# Side-chain swaps in a minibinder against galactosamine-6-phosphate isomerase

The target is galactosamine-6-phosphate isomerase from Cytophagales.

Target sequence: MESNLITRIFPTYEALSQAAADLVAEALLLKPTLVFCLPSGSTPLGMFQELAERHQRGEVDFFQSTFIGLDEWVGMGPEDEGSCRAYLDRDFLRPVGFRDDQIVYFNAQVPDLPAECERINRALALLDGLDLIVLGVGMNGHLALNEPGTSFDAAAHLSTLHETTIQTGQKYFKEPTTLTQGVTLGLRTILEARQAVLLASGAAKAPVVQRLLAGTVSEAFPASVLHLHPHAQLLLDDEAAALVEK

Starting binder sequence: SEEFRRDLEEFLRRLRQVFAFVRRVMRRRAKYGQRNSEEDRRFFERALEALREVFEDFMRKLRRQQ

Folding the sequences together gives this model.
């Protein structure tokens, strides 16, 4: 089966970030009421900076758009330093002027987390799905908090975190923090988005990128689901592409 | 009318946003010497689609005022 995943390689992280920002800006120009999802973390920071600059210049306008949260650590909320939501507020949502009524995000502090995940699934259905989702990839191949073994049919759900995810997540907290579970948009949610964009930057990502491009589709390697997506792109800098055969 | 003036100003603002986007992308491609006629054609086709949406939205608003 031929993969639909288009790979684009940029000479620098800055060039990758500009291209990612272009994809968001283009989608917004085509649909001012865009329903979209962007990740937290270090990889998207360059894209956020580009979008904030364009916002300041009046070149992008998010006023009518809806932002959908990708994931969150169970027990964390927007007031908790280190939460996915707190970083998104700081680095993107507030700099570009999002109002609270434009944001659909998990409340990871409620007692009935399965019901909260269903609320998110229903909200997406009422919005007629995602127009665009931008993702990073973990070293074990996870997307968002969809760890290896997650069904491709999963919608938003509660996830038990892999140890590597727990350890990587510590860098977002000032003090050691117990992380055991997360809530996340599912692999089916990603497949159903009208466009999916995966960002990978830096030499540490080269092995996971190589494995992804080998083309094997397996629930043991969640990023491989993107081979099944009809409109998916992989954006790499040179370092992340170091093991890609040219 | 005031409604027409507001609709016209929004239309012009969205046009400026499309042109600013095209200028930004084309300056970057020229700066890095990465010109590819097939990629340029696909890019301009997407930009044309954005312009079409801007015009169609404005025309819908004009029709509602009649």
């Amino acid at each position: 089966m031929e993969s639909n995943l288009i790979t684009r390689i940029f000479p620098t992280y800055e060039a990758l970030s500009q291209a990612a920002a272009d994809l968001v800006a283009e989608a917004l120009l085509l649909k001012p009421t865009l329903v979209f999802c962007l990740p937290s973390g270090s990889t998207p920071l360059g894209m956020f900076q580009e979008l904030a600059e364009r916002h300041q210049r009046g070149e992008v306008d998010f006023f009518q758009s809806t932002f959908i949260g990708l994931d969150e650590w169970v027990g964390m909320g927007p007031e908790d330093e280190g939460s996915c939501r707190a970083y998104l507020d700081r680095d993107f949502l507030r700099p570009v002027g999002f109002r609270d009524d434009q944001i659909v995000y998990f409340n990871a502090q409620v007692p009935d987390l399965p019901a909260e995940c269903e609320r998110i699934n229903r909200a997406l259905a009422l919005l007629d799905g995602l127009d665009l989702i931008v993702l990073g990839v973990g070293m074990n191949g996870h997307l968002a908090l969809n760890e290896p073994g997650t069904s491709f049919d999963a919608a938003a759900h509660l996830s038990t975190l892999h140890e590597t995810t727990i350890q990587t997540g510590q860098k977002y907290f000032k003090e050691p923090t117990t992380l055991t579970q997360g809530v996340t948009l599912g692999l089916r949610t990603i497949l159903e988005a009208r466009q999916a964009v995966l960002l990978a930057s830096g030499a540490a990502k080269a092995p996971v990128v190589q494995r992804l491009l080998a083309g094997t589709v397996s629930e043991a390697f969640p990023a491989s689901v993107l081979h099944l997506h009809p409109h998916a792109q992989l954006l790499l800098d040179d370092e992340a592409a170091a093991l890609v055969e040219k | 009318s005031e409604e027409f003036r507001r609709d016209l100003e929004e239309f012009l603002r969205r046009l400026r946003q499309v042109f600013a986007f095209v200028r930004r992308v084309m300056r970057r491609r020229a700066k890095y010497g990465q010109r590819n006629s097939e990629e340029d054609r696909r890019f301009f086709e997407r930009a044309l689609e954005a312009l079409r949406e801007v015009f169609e939205d404005f025309m819908r608003k004009l029709r509602r005022q009649q």

All structures and all changes in binding described here come from computation, not from measurement.

## The two helices along the target face

Y32F scores about level with the starting design, which serves as the first template and stays in place. At this stage neither Tyr32 nor Phe32, in the binder's helix 1, holds a steady contact with the target, which may be why removing the hydroxyl matters little.

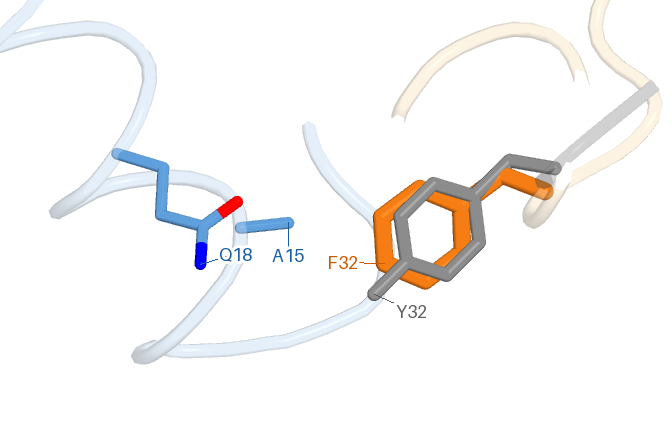
The Y32F swap near target Ala15 and Gln18, with the old side chain in gray, the new one in orange and target residues in blue. Throughout, dashed lines are the polar contacts of just the one model drawn; the text counts only contacts that most of the models share.

Q17K is predicted to be severely damaging. Gln17, in helix 1, hydrogen-bonds to the backbone of target Gly58 and rests against Glu59 in the same loop. With lysine, the complex can no longer be modelled with confidence. A positive charge might seem suited to an acidic loop, but the reach and geometry of the neutral amide probably matter more.

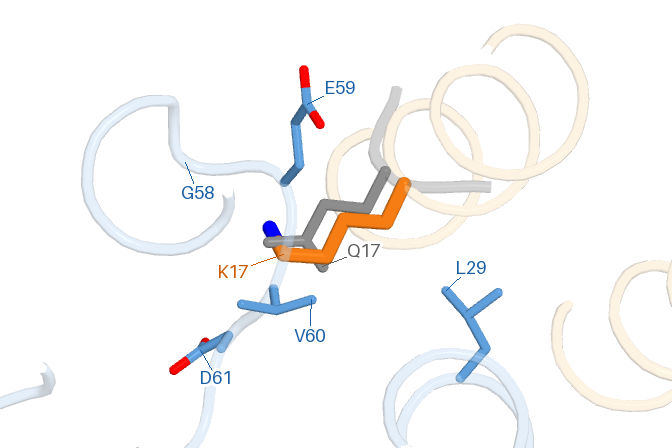
The Q17K swap with target Leu29 and the loop from Gly58 to Asp61.

With R46E, predicted affinity decreases sharply. Arg46, in helix 2, lies against target Glu26 and forms a salt bridge with it, whereas the mutant has no reliable binding mode. The charge reversal presumably turns attraction into repulsion.

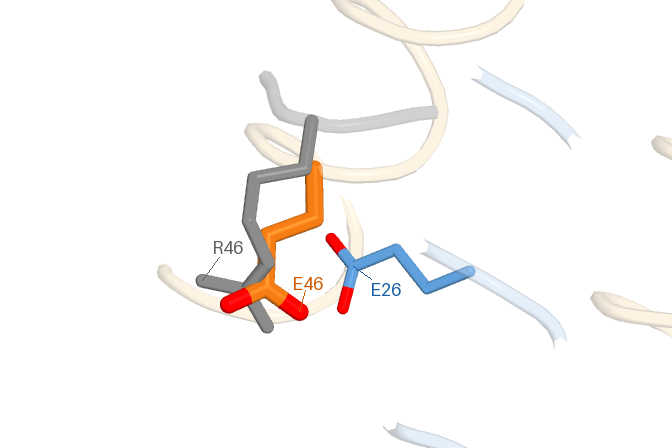
The R46E swap beside target Glu26.

F21N scores far below the template. The ring of Phe21, in helix 1, covers target Asp22, Ala25, Glu26 and Leu29, while the small, polar asparagine only grazes this area. Binder Arg14 also leaves target Pro32. New contacts, from binder Tyr32 to target Pro11 and Ala15 and from binder Arg35 to target Asp238, apparently cannot replace that broad nonpolar packing.

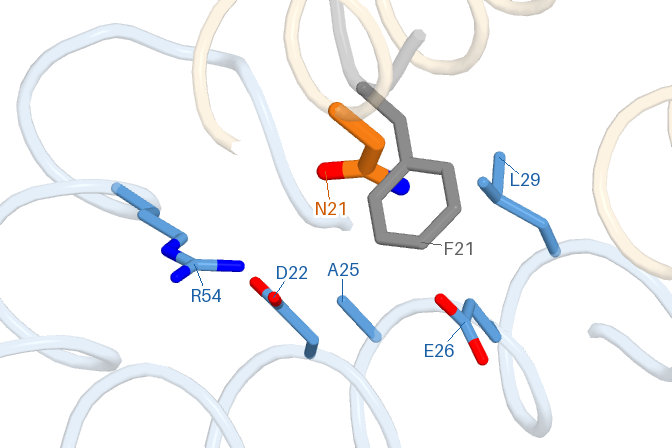
The F21N swap with target Asp22, Ala25, Glu26, Leu29 and Arg54.

## The target helix from Asp22 to Leu30

E53V is superior by the score and becomes the template. Glu53, in helix 2, hardly reaches target Leu30, but valine packs against it. Offering a leucine a nonpolar neighbor in place of a carboxylate is the likely benefit, and removing a negative charge near an acidic face may also help. Other contacts shift too: binder Val25 now meets target Asp22 and binder Arg28 meets target Ala19, while binder Ala50 slips off Leu30.

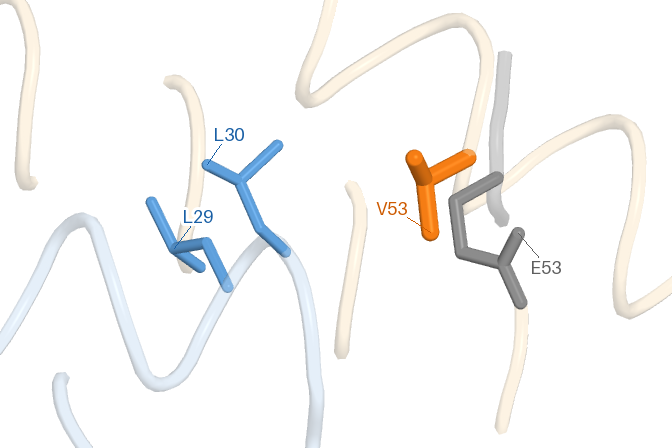
The E53V swap beside target Leu29 and Leu30.

Predicted affinity falls steeply with V25T. Val25, in helix 1, packs against target Asp22, and threonine keeps only a faint contact. Binder Arg28 also loses target Ala19. The two side chains are similar in shape, so the result suggests that this position needs a nonpolar surface even beside an aspartate.

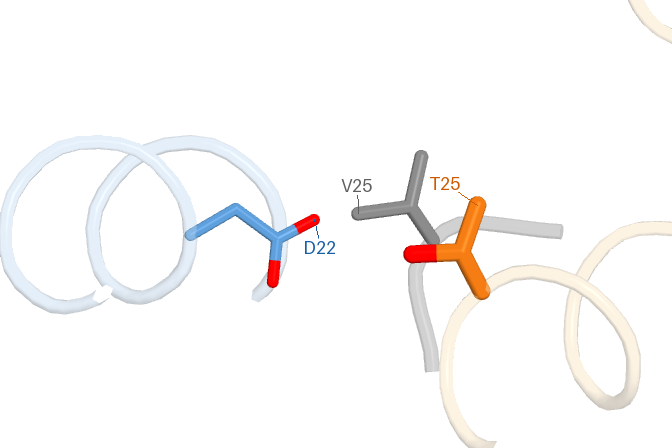
The V25T swap beside target Asp22.

V18A is far inferior by the score. Position 18, in helix 1, touches target Leu29 as either valine or alanine, but in the mutant binder Phe21 loses Leu29 and binder Arg46 no longer packs on target Glu26. The valine may supply bulk that keeps these other side chains seated.

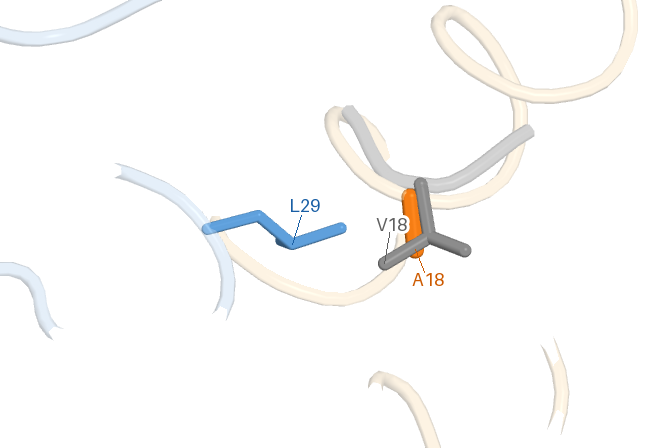
The V18A swap beside target Leu29.

V18L also scores below the template, though by less. Leucine keeps the contact with target Leu29, yet binder Arg46 again loses its packing on target Glu26, and binder Gln34 leaves target Phe10. With both a smaller and a larger side chain disfavored, the site seems to fit the size and shape of valine.

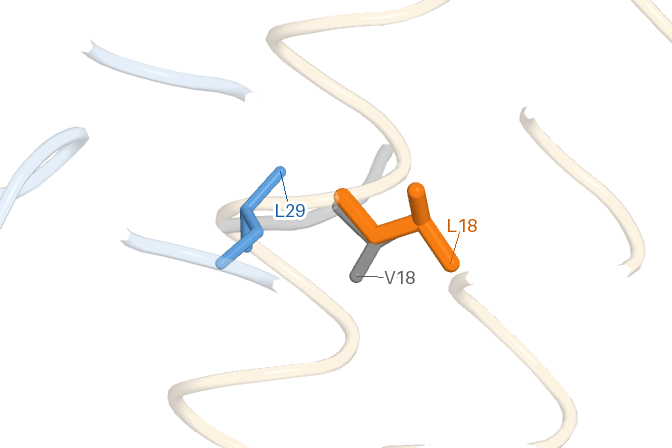
The V18L swap beside target Leu29.

## Helix 1 and its polar surroundings

A20S is predicted to be damaging. The methyl group of Ala20 sits against target Glu59, which serine scarcely touches. Binder Val25 and Arg28 also lose their packing on target Asp22 and Ala19, respectively. The added hydroxyl finds no evident partner, and serine's weaker tendency to form helices may contribute.

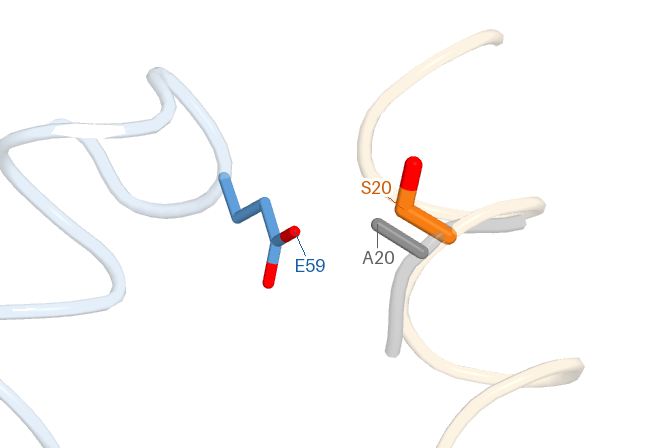
The A20S swap beside target Glu59.

R28K causes a large decrease in predicted affinity. Arg28 forms a salt bridge with target Asp22 and packs along Gln18 and Ala19, despite lying near the like-charged target Arg8. Lysine keeps the salt bridge but not the packing. Binder Arg24 trades its bridge with target Glu59 for one with Asp22, and binder Val18 and Val25 lose their contacts. Charge alone appears insufficient here, with the longer reach and flat guanidinium group of arginine probably supplying the rest.

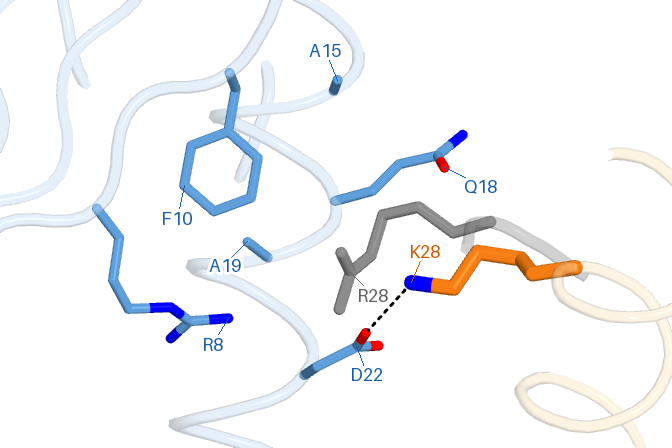
The R28K swap with target Arg8, Phe10, Ala15, Gln18, Ala19 and Asp22.

R14H falls far below the template in score. Arg14 hydrogen-bonds to the backbone of target Leu29 and lies on Pro32, in the loop just beyond. Histidine makes no lasting contact, probably because it is too short to span the gap.

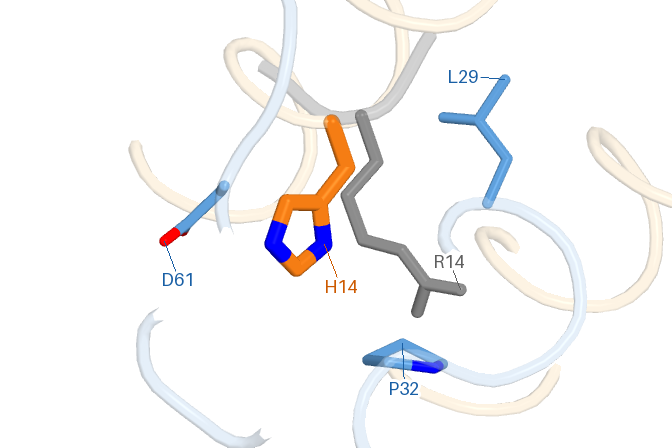
The R14H swap with target Leu29, Pro32 and Asp61.

R28S is predicted to be highly damaging. Serine merely brushes target Gln18, giving up both the packing and the salt bridge to Asp22. As with lysine, binder Arg24 loses its bridge to target Glu59, which suggests that Arg28 also helps position its neighbor along the helix.

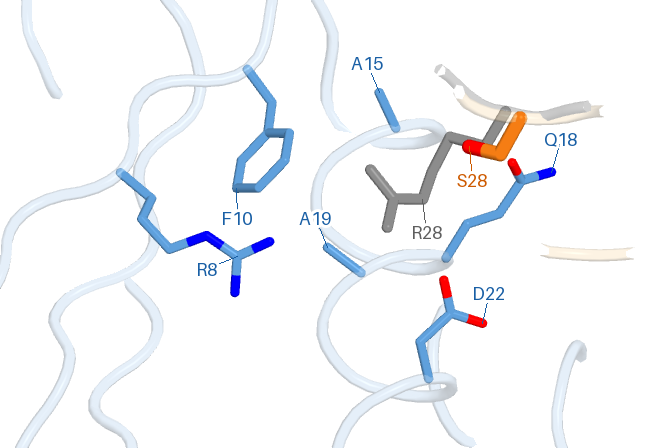
The R28S swap with target Arg8, Phe10, Ala15, Gln18, Ala19 and Asp22.

## Helix 2, the connecting loop and the face of helix 1

S37P is predicted to be tolerated, with essentially no change, and the template keeps its serine. Neither residue makes a steady contact with the target, although contacts around binder Val25 and Arg28 shift. Position 37 lies at the start of helix 2, where proline is generally easier to accommodate than in mid-helix.

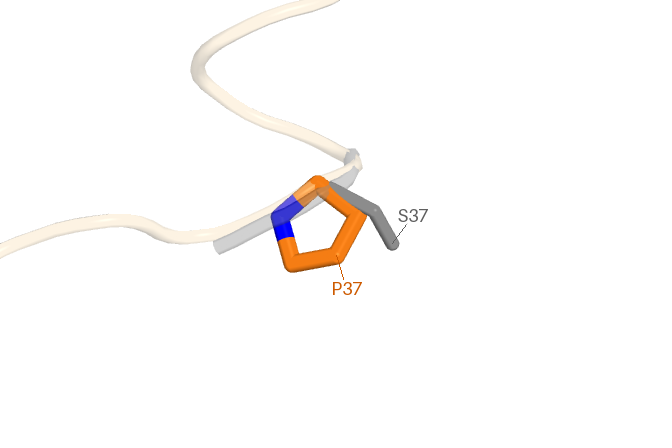
The S37P swap, with no target residue close enough to be drawn.

A20Y is inferior by the score. Tyrosine packs on target Glu59 as alanine does, so its large ring brings no new partner, and binder Gln34 loses target Phe10. These contacts do not clearly explain the decline.

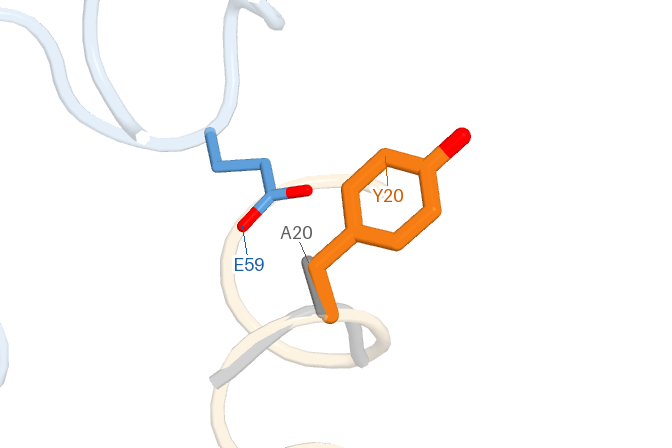
The A20Y swap beside target Glu59.

With A50I, predicted affinity increases, and this mutant, which retains E53V, becomes the template. Ala50, in helix 2, only skims target Leu29 and Leu30, whereas isoleucine packs against both and against Glu26. The larger nonpolar side chain probably fills space left open next to binder Val53. The gain comes even though binder Gln34 loses target Phe10.

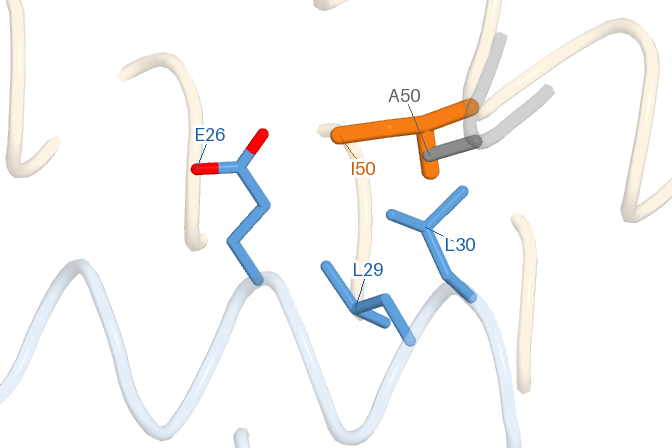
The A50I swap with target Glu26, Leu29 and Leu30.

V25R scores below the new template. Arginine could in principle pair with target Asp22, but it forms no steady contact, and the valine's packing is gone. Binder Arg28 and Tyr32 lose target Ala19 and Pro11, respectively, while binder Glu39 gains a salt bridge with target Arg8. Like the threonine result, this points to a nonpolar preference, though the contacts do not show why threonine costs more.

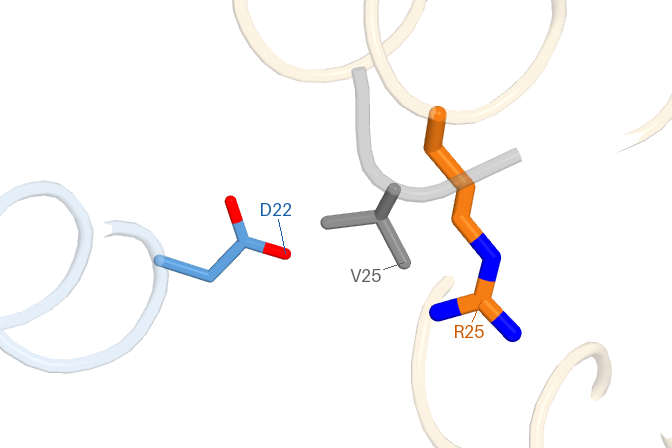
The V25R swap beside target Asp22.

Q34M leaves predicted affinity about the same and is not carried forward. Gln34, in the loop between the binder's helices, has no steady contact in this template, while methionine packs on Phe10 in a target strand. A contact made from a peripheral loop may simply contribute little.

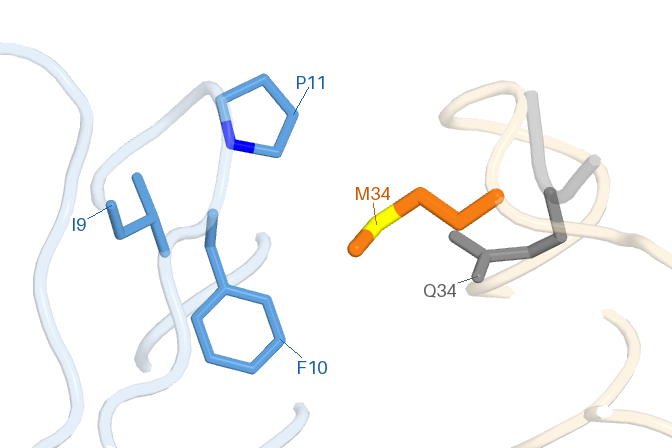
The Q34M swap with target Ile9, Phe10 and Pro11.

## The complex as a whole

The best design overall is E53V/A50I, which scores far above the starting design and has a confidently predicted interface.

Final binder sequence: SEEFRRDLEEFLRRLRQVFAFVRRVMRRRAKYGQRNSEEDRRFFERALEILRVVFEDFMRKLRRQQ

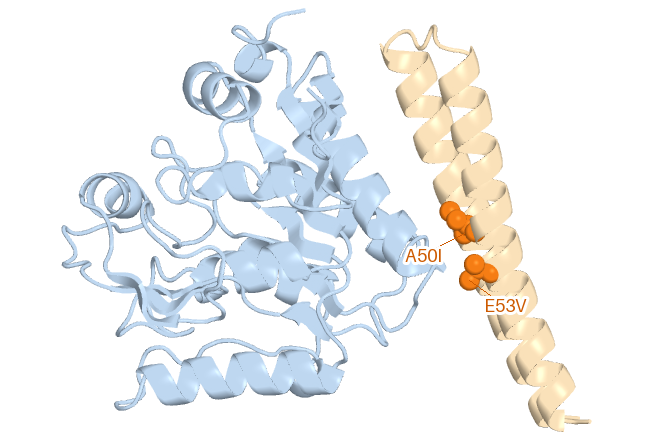
The final complex, with the target in pale blue, the binder in pale orange and the side chains that differ from the start as orange spheres.

The predictions favor a binder that covers target Leu29 and Leu30 with well-fitted nonpolar side chains: isoleucine at binder position 50, valine at 53 and 18, and an aromatic ring at 21. Along the rest of helix 1, they favor valine at 25 against target Asp22 and alanine at 20 against target Glu59.

Around this core, the favored polar residues combine packing with a specific bond. Binder Arg28 pairs with target Asp22 and binder Arg46 with target Glu26, while binder Arg14 and Gln17 reach the target backbone at Leu29 and Gly58. In the final model, binder Arg13, Arg24 and Lys31 also form salt bridges, and binder Tyr32 packs on target Pro11 and Ala15 and hydrogen-bonds to Glu14, but those roles are not tested by swaps in that design.

The predictions disfavor polar replacements at binder positions 20, 21 and 25, a bulky ring at 20, a smaller or larger side chain at 18, shorter substitutes for Arg14 and Arg28, and an acid at 46. Although this target face is rich in carboxylates, they also disfavor adding positive charge at 17 or 25, where it displaces a side chain that already fits.